Mutating a nanobody against carboxymuconolactone decarboxylase

The target is carboxymuconolactone decarboxylase: MKSTLNTFQTEAPDVAKAFDNLVEALKSTTGLDAKTKQLIYISMKASTGDSTSVFFHVKMAKKLGATREEIKDTILITLTVCGLKGVSSCLQTALDAYDND

The starting nanobody, numbered sequentially rather than by an antibody scheme: QVQLVESGGGLVQAGGSLRLSCAASGRTSILFSVGWFRQAQGKEREFVATIILEIGETYYTNSVKGRFTISRDDATNTVYLQMNSLKPEDTAIYYCAAEGEFFSINPFKEDNYGYWGQGTQVTVSS

Modelled complex:
């Protein structure tokens, strides 16, 4: 039985532990509020075409008070980074996630 | 750094119920979702149910909808799978798993889950 991330945990436990510490530290920084961190993260995942991550993080951002227009802009700004990849992969998905609580 | 321990498996008659528990410890603050996967003998492991911790939304594979309920107790960092109306085809090893925040997220795919329990056997006799 395999999981690609479980392989990481078992084959490199010290590195995996360090990565967990990094994630916790990033969640704890105060330069951006939680909503803004989610919007930035959504834009980064959209730029890679990761529409499933976008779907769930849009739901998180909405709970934190993001508006539909903020979600739309978050996807649209990726046009200057990755061309149509973010929009074609993620715009409908993001708006569906926002609209279908 | 994150530990998941399942309990509550066992032998039950068809039509009966079991409640599985998944106790999470360690750096649980980095978890995005906790879910259940199952593996019947000779088959690939399959998604059963998941809960998105911050928003409380739950998702189920079609064959268990209406029979299984996933829930969480924040006070004890424990996620439950209430399994009702059990059928022989529910017989499997049940695994608790968790996704980490800031990973690529897909709560339906085992490859996106980085933390796994050891599994608990559920056997449903006819």
């Amino acid at each position: 039985m395999k999981s690609t991330l479980n392989t990481f945990q078992t084959e490199a436990p010290d590195v995996a532990k360090a990565f967990d510490n990094l994630v916790e530290a990033l969640k704890s920084t105060t330069g951006l509020d939680a909503k803004t961190k989610q919007l930035i993260y959504i834009s980064m995942k959209a730029s890679t075409g990761d529409s499933t991550s976008v779907f769930f993080h849009v739901k998180m951002a909405k709970k934190l008070g993001a508006t539909r227009e903020e979600i739309k802009d978050t996807i649209l700004i990726t046009l200057t980074v990755c061309g149509l990849k973010g929009v074609s992969s993620c715009l409908q998905t993001a708006l569906d996630a926002y609209d279908n609580d | 750094q994150v530990q998941l321990v399942e309990s509550g498996g066992g032998l039950v008659q068809a039509g009966g119920s079991l409640r599985l528990s998944c106790a999470a410890s360690g750096r649980t603050s980095i978890l995005f979702s906790v879910g259940w996967f199952r593996q019947a003998q000779g088959k690939e492991r399959e998604f059963v149910a998941t809960i998105i911790l911050e928003i409380g939304e739950t998702y189920y594979t079609n064959s268990v909808k209406g029979r299984f309920t996933i829930s969480r107790d924040d006070a004890t960092n424990t996620v439950y799978l209430q399994m009702n109306s059990l059928k022989p085809e529910d017989t499997a090893i049940y695994y608790c798993a968790a996704e980490g925040e800031f990973f690529s997220i897909n709560p339906f795919k085992e490859d996106n889950y980085g933390y796994w329990g050891q599994g608990t056997q559920v056997t449903v006799s006819s």

Nothing here is measured in an experiment; structures and binding effects alike are computational predictions.

1. S29F/N106F leaves the nanobody a weaker predicted binder, so the starting design remains the parent. In CDR1, Phe29 keeps serine's backbone hydrogen bond to the target's Lys27 and adds packing against that residue and Glu24. In CDR3, Phe106 rests on the target's Thr52, as asparagine does. Next door, binder Ile105 loses its backbone-to-backbone bond with target Ser53, which suggests that the extra bulk disturbs the loop.

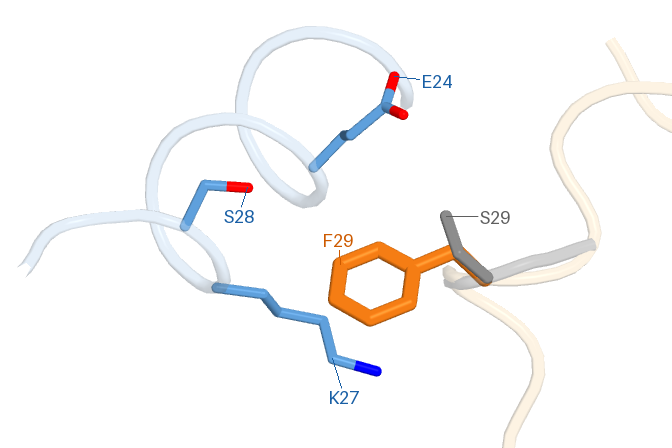
S29F beside the target's Glu24 and Lys27, with the old side chain gray, the new one orange and target residues blue. The close-ups each come from a single predicted structure, whose polar contacts are dashed; the text counts only contacts that most of the models share.

2. D111N probably makes no difference to predicted binding, and the parent stays. Whether aspartate or asparagine, this CDR3 residue packs against the target's Thr4 and makes a hydrogen bond to it involving the backbone. Neither interaction seems to need a negative charge.

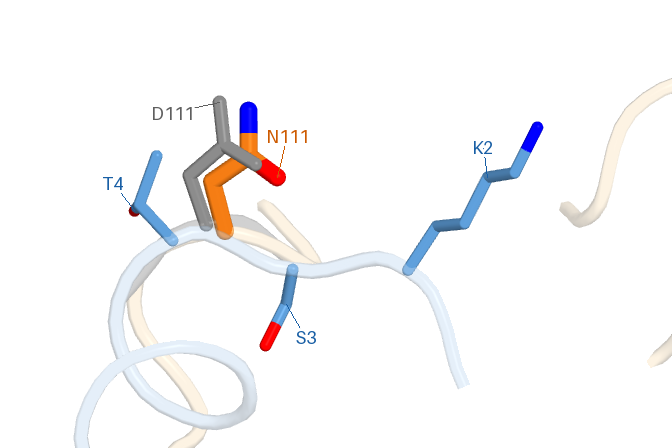
D111N with the target's Lys2, Ser3 and Thr4.

3. What R27K/F102Y does is boost predicted binding, and this mutant becomes the parent. In CDR1, lysine preserves arginine's salt bridge to the target's Glu24 and hydrogen bond to Asn21. In CDR3, Phe102 lies against the target's Val23, Lys27 and Tyr41, whereas Tyr102 lies against Leu5, Phe19 and Val23 and hydrogen-bonds to Asp20. Tyrosine plausibly suits a greasy patch with an acidic rim, although the two mutations are not tested separately.

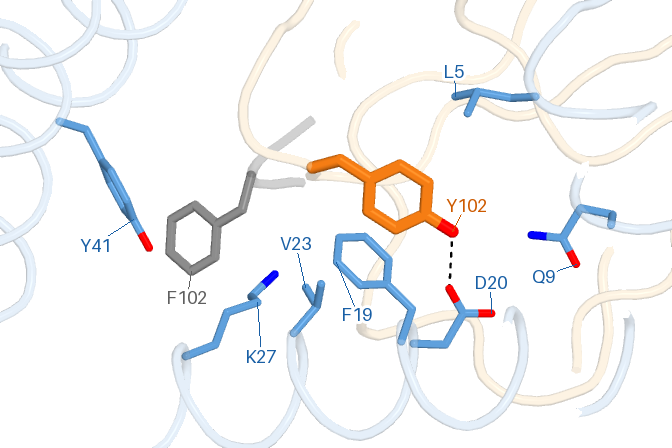
F102Y among the target's Leu5, Phe19, Asp20, Val23, Lys27 and Tyr41.

4. Under the Y102R/Y113S mutant, interaction with the target is predicted to be disfavoured, so the parent is kept. Arg102 forms a salt bridge with the target's Asp20 and still touches Phe19, but gives up Leu5 and Val23. Ser113, also in CDR3, retains tyrosine's backbone bond to target Ser3. The new charge pair may be poor compensation for lost hydrophobic packing.

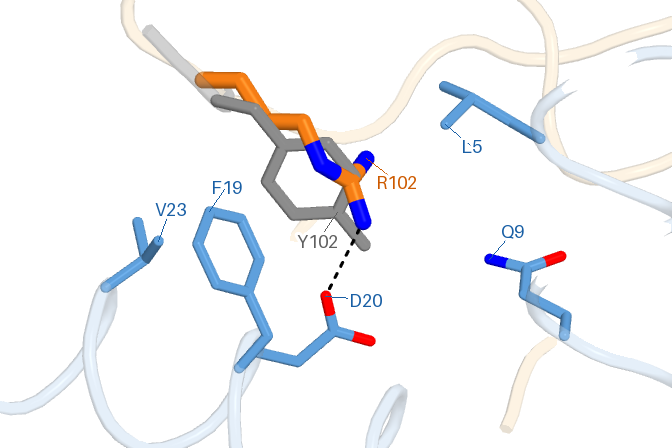
Y102R with the target's Leu5, Phe19, Asp20 and Val23.

5. F32Y/Y59E leaves the nanobody a far weaker binder in the model and is dropped. Tyr32 in CDR1 keeps phenylalanine's packing on the target's Phe56 and Met60 and adds a hydrogen bond to the Phe56 backbone. In CDR2, however, replacing Tyr59 with glutamate removes a ring from that same Phe56 and supplies no lasting contact. Binder Tyr102 also slips away from target Leu5, Phe19 and Asp20, so the damage may extend beyond the mutated sites.

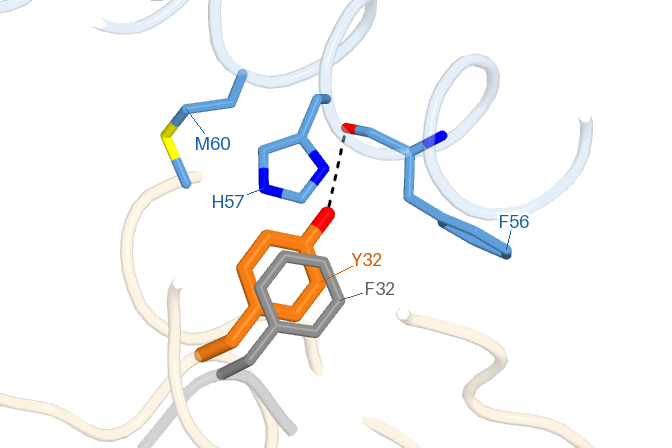
F32Y near the target's Phe56, His57 and Met60.

6. I105D/F108K probably impairs predicted binding, and neither CDR3 mutation is kept. Ile105 packs against the target's Ser53 and His57; aspartate hydrogen-bonds to these and to Tyr41. Lys108, unlike phenylalanine, fails to settle on target Phe56, and binder Tyr102 again shifts off Leu5, Phe19 and Asp20. The new bonds may not repay the lost aromatic contact and the cost of pulling a carboxylate out of water.

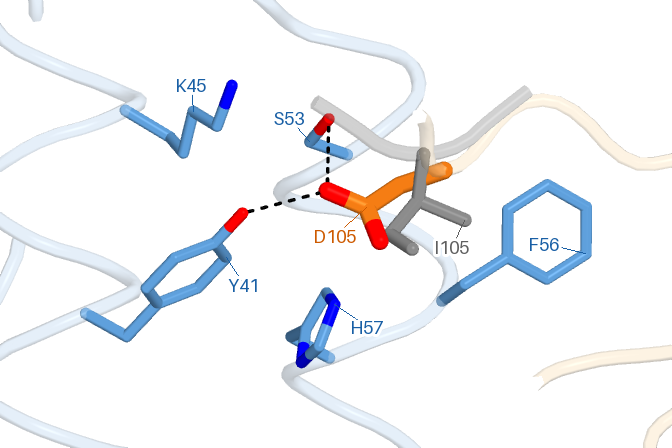
I105D with the target's Tyr41, Ser53 and His57.

7. What Y115F does, basically, is leave predicted binding as it was, so the parent is unchanged. Removing the hydroxyl from this CDR3 residue ends its hydrogen bonds to the target's Gln9 and Asp20, while the ring still packs on Gln9. Those bonds seem worth little, perhaps because water can satisfy the same groups.

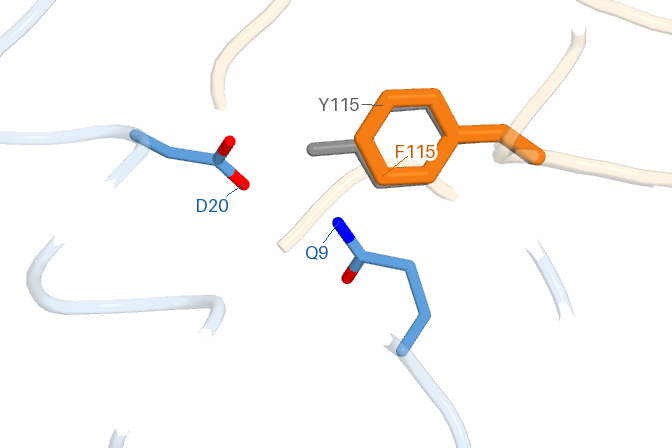
Y115F beside the target's Gln9 and Asp20.

8. With E57Y, interaction with the target is expected to be disfavoured, and the glutamate stays. Glu57 in CDR2 both packs against the target's Lys59 and forms a salt bridge with it. Tyrosine keeps the packing and also reaches target Phe56, but cannot pair with the charge. As the only mutation here, it suggests that this salt bridge is worth more than an extra aromatic contact.

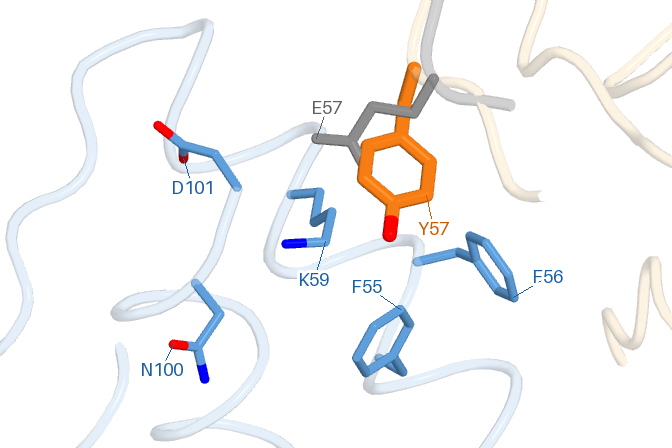
E57Y with the target's Phe55, Phe56, Lys59 and Asp101.

9. N112Q leaves the nanobody an equally good predicted binder and is not carried forward. This CDR3 residue only grazes the target's Leu5, before and after. Lengthening an amide side chain at the fringe of the interface apparently gives it nothing new to hold.

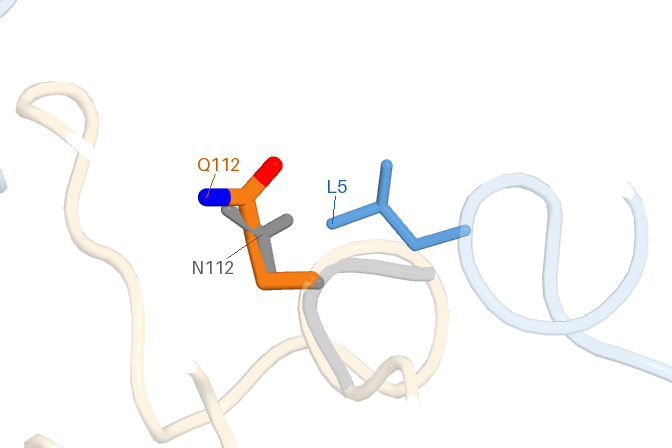
N112Q near the target's Leu5.

10. I52L/E101H probably impairs binding, according to the model, so the parent stands. In CDR2, leucine packs on the target's Phe56 just as isoleucine does. In CDR3, His101 replaces glutamate's salt bridge to target Lys27 with a hydrogen bond and packing. Binder Glu54 picks up a salt bridge to that lysine, yet the mutant still falls short. Losing the acid at 101 is a plausible cause, though the change in branching at 52 could contribute.

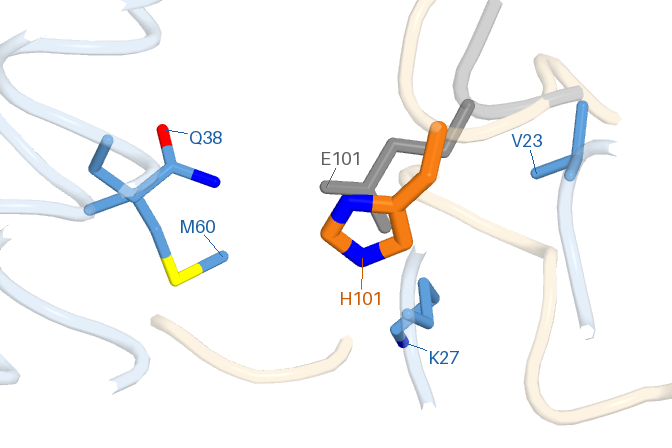
E101H with the target's Val23, Lys27 and Gln38.

11. What I55Q/P107Y does is sharply reduce predicted binding, and it is discarded. In the parent, Ile55 of CDR2 lies against the target's Lys59, Met60 and Lys63, and Pro107 of CDR3 sits on Phe56. The mutant cannot be placed reliably on the target, so its contacts offer no explanation. One possibility is that proline holds the loop in shape; another is that polar glutamine fits poorly where isoleucine packs.

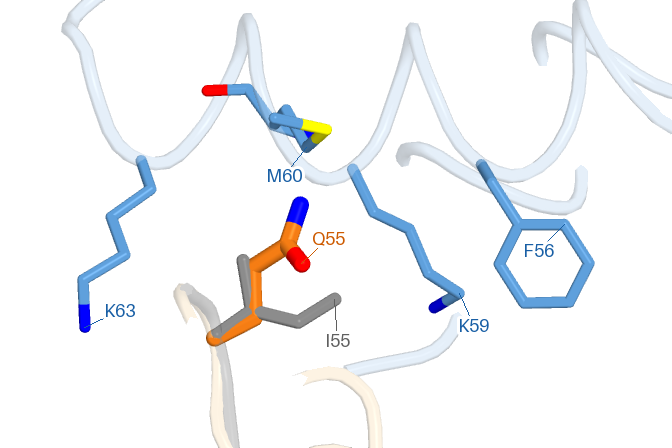
I55Q laid onto the parent's pose, with the target's Phe56, Lys59, Met60 and Lys63.

12. Under the F32W/E101K mutant, the computed interaction is disfavoured, and the parent is retained. Trp32 covers the target's Phe56 and Met60 as phenylalanine does. Lys101 turns the salt bridge with target Lys27 into a close approach of like charges, and binder Glu54 again steps in as that residue's partner. Together with the histidine result, this points to a preference for an acid at 101, although the larger ring at 32 may also cost something.

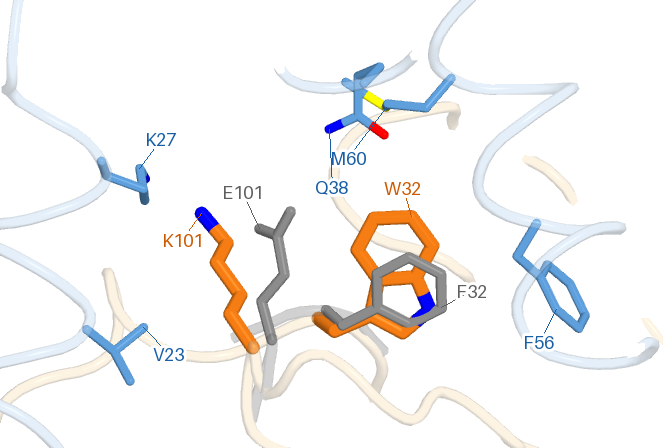
E101K and F32W with the target's Lys27, Phe56 and Met60.

13. Y59N/Y115D leaves the nanobody a weaker predicted binder and is set aside. Asn59 scarcely reaches the target's Phe56, and Asp115 loses the hydrogen bonds to target Gln9 and Asp20 along with most of the packing on Gln9. Since phenylalanine is tolerated at 115, any penalty there probably comes from losing the ring or placing an acid near the target's Asp20.

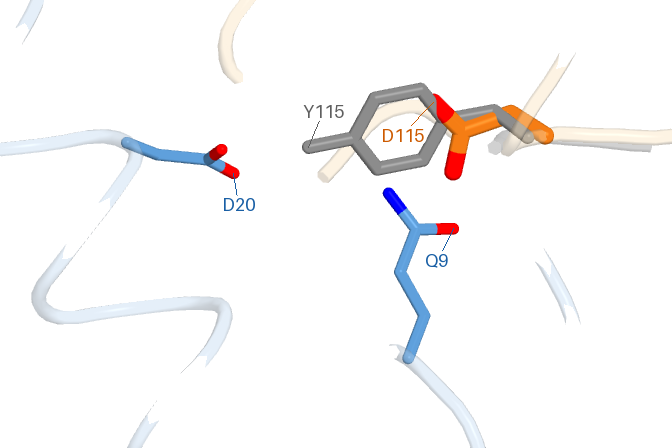
Y115D beside the target's Gln9 and Asp20.

14. E57W/N106R probably impairs binding severely in the model, so neither mutation is adopted. Like tyrosine, Trp57 packs on the target's Phe56 and Lys59 at the expense of the salt bridge, and binder Tyr59 now loses its own hold on Phe56. Arg106 stays on target Thr52 and gains a salt bridge to Asp50. That new pair does not rescue the mutant, and crowding around the target's Phe56 may add to the loss.

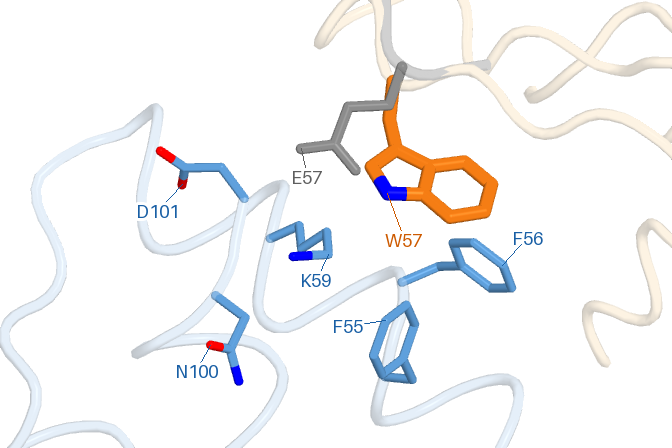
E57W with the target's Phe55, Phe56, Lys59 and Asp101.

15. What Y102I/Y113N does, basically, is greatly reduce predicted binding, and the parent stays. Ile102 still touches the target's Leu5 and Phe19 but loses Val23 and the hydrogen bond to Asp20. Asn113 keeps the backbone bond to target Ser3. Hydrophobicity alone may not suffice at 102, but both this mutant and Y102R/Y113S also remove binder Tyr113, which could matter in ways the contacts do not show.

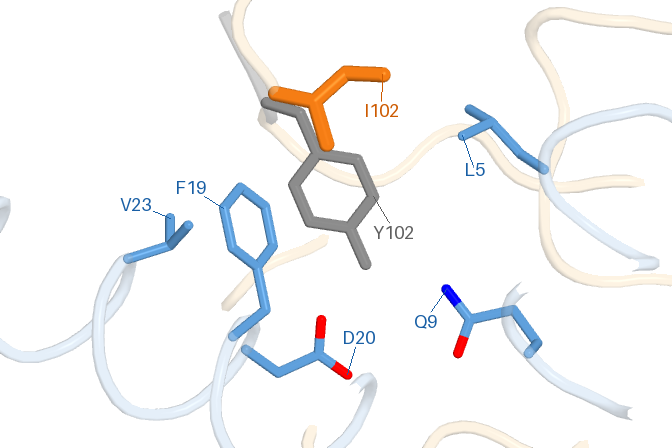
Y102I with the target's Leu5, Phe19, Asp20 and Val23.

16. Under the G114A/Y115F mutant, interaction with the target is predicted to be favoured, making it the new parent. Ala114 in CDR3 keeps glycine's backbone bond to the target's Asn6, and its methyl group adds packing against Leu5 and Gln9. Phe115 again rests on target Gln9 without tyrosine's hydrogen bonds. Because Y115F alone is neutral, the gain most likely comes from alanine, which may fill a small gap and steady the backbone.

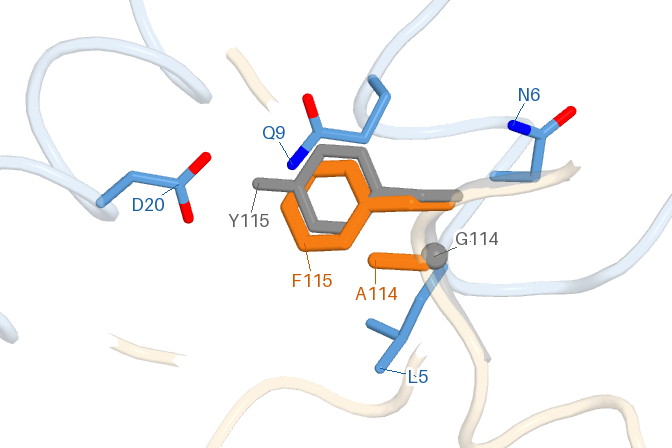
G114A and Y115F with the target's Leu5, Asn6, Gln9 and Asp20.

17. Y102G/P107M leaves the nanobody a much weaker predicted binder and is rejected. Glycine removes the side chain that meets the target's Leu5, Phe19, Asp20 and Val23, while methionine replaces the rigid proline on target Phe56. No trustworthy binding arrangement emerges, so new contacts cannot be read. Both mutations could loosen CDR3, and the other mutant lacking Pro107 is similarly hard to place.

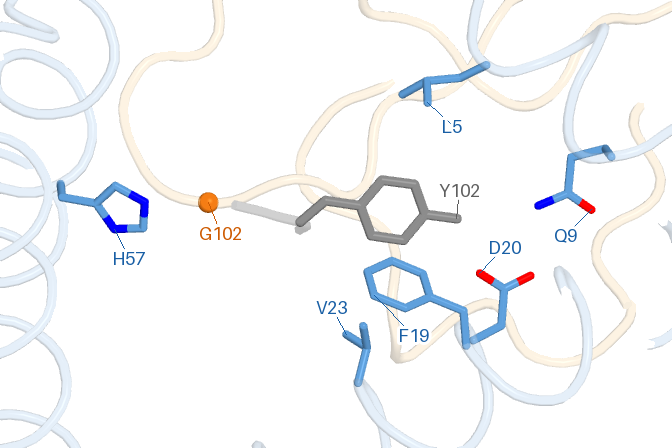
Y102G laid onto the parent's pose, with the target's Leu5, Phe19, Asp20 and Val23.

18. N112S probably makes no difference to computed binding, and asparagine remains. Serine, like asparagine and glutamine, only brushes the target's Leu5. With shorter and longer polar side chains both neutral, this position appears to contribute little.

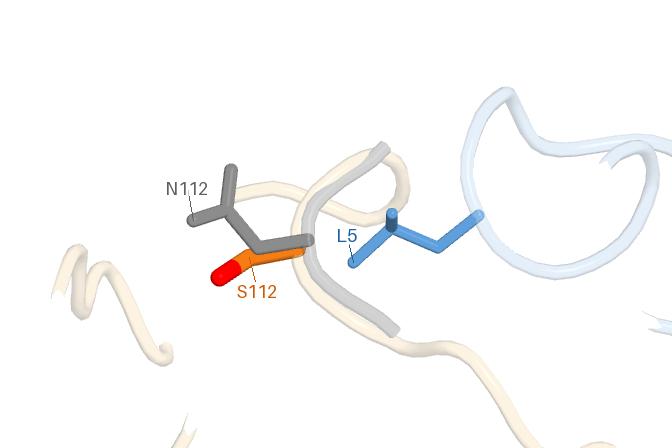
N112S near the target's Leu5.

19. What F103V does is boost predicted binding, and the mutation is kept. In the parent, Phe103 of CDR3 makes a backbone hydrogen bond to the target's Lys45 but has no steady packing partner. Valine packs against target Tyr41 and Lys45, and its backbone bonds to His57 instead. The smaller, branched side chain seems to fit a space that the ring uses poorly.

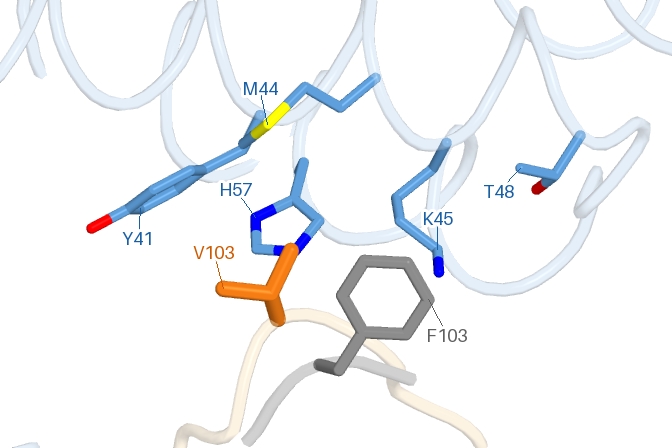
F103V with the target's Tyr41, Lys45 and His57.

The best design overall carries R27K/F102Y/F103V/G114A/Y115F. It is predicted to bind far better than the starting nanobody, and its interface is modelled with confidence.

Its sequence is: QVQLVESGGGLVQAGGSLRLSCAASGKTSILFSVGWFRQAQGKEREFVATIILEIGETYYTNSVKGRFTISRDDATNTVYLQMNSLKPEDTAIYYCAAEGEYVSINPFKEDNYAFWGQGTQVTVSS

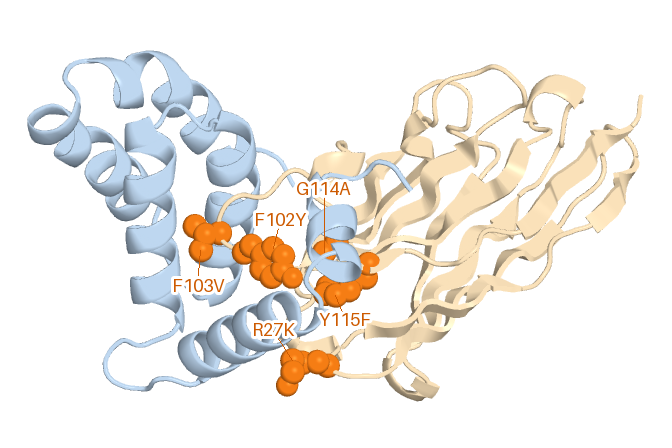
The whole final complex, with the target pale blue, the binder pale orange and side chains that differ from the start as orange spheres.

For this target, the predictions favour close hydrophobic fit supported by well-placed charges. In CDR3, they favour tyrosine at 102, with its ring on the target's Leu5, Phe19 and Val23 and its hydroxyl at Asp20. They also favour compact nonpolar side chains: valine at 103 against target Tyr41 and Lys45, and alanine at 114 against Leu5 and Gln9. The target's Phe56 and Met60 anchor a cluster made of binder Phe32, Ile52, Tyr59, Ile105, Pro107 and Phe108, with Ile55 alongside. These look best left alone, though they are changed only in pairs of mutations, so their individual shares are uncertain.

The favoured charges are an acid at binder position 57 facing target Lys59, probably another at 101 facing target Lys27, and a base at binder position 27 facing target Glu24. Position 115 accepts either tyrosine or phenylalanine, while 111 and 112 tolerate the modest polar swaps tried.

The predictions argue against trading those acids for rings or positive charges, putting charged or small polar residues into the hydrophobic cluster, and replacing Pro107 or Tyr102. A new hydrogen bond or salt bridge is no guarantee of a gain when packing is given up to get it.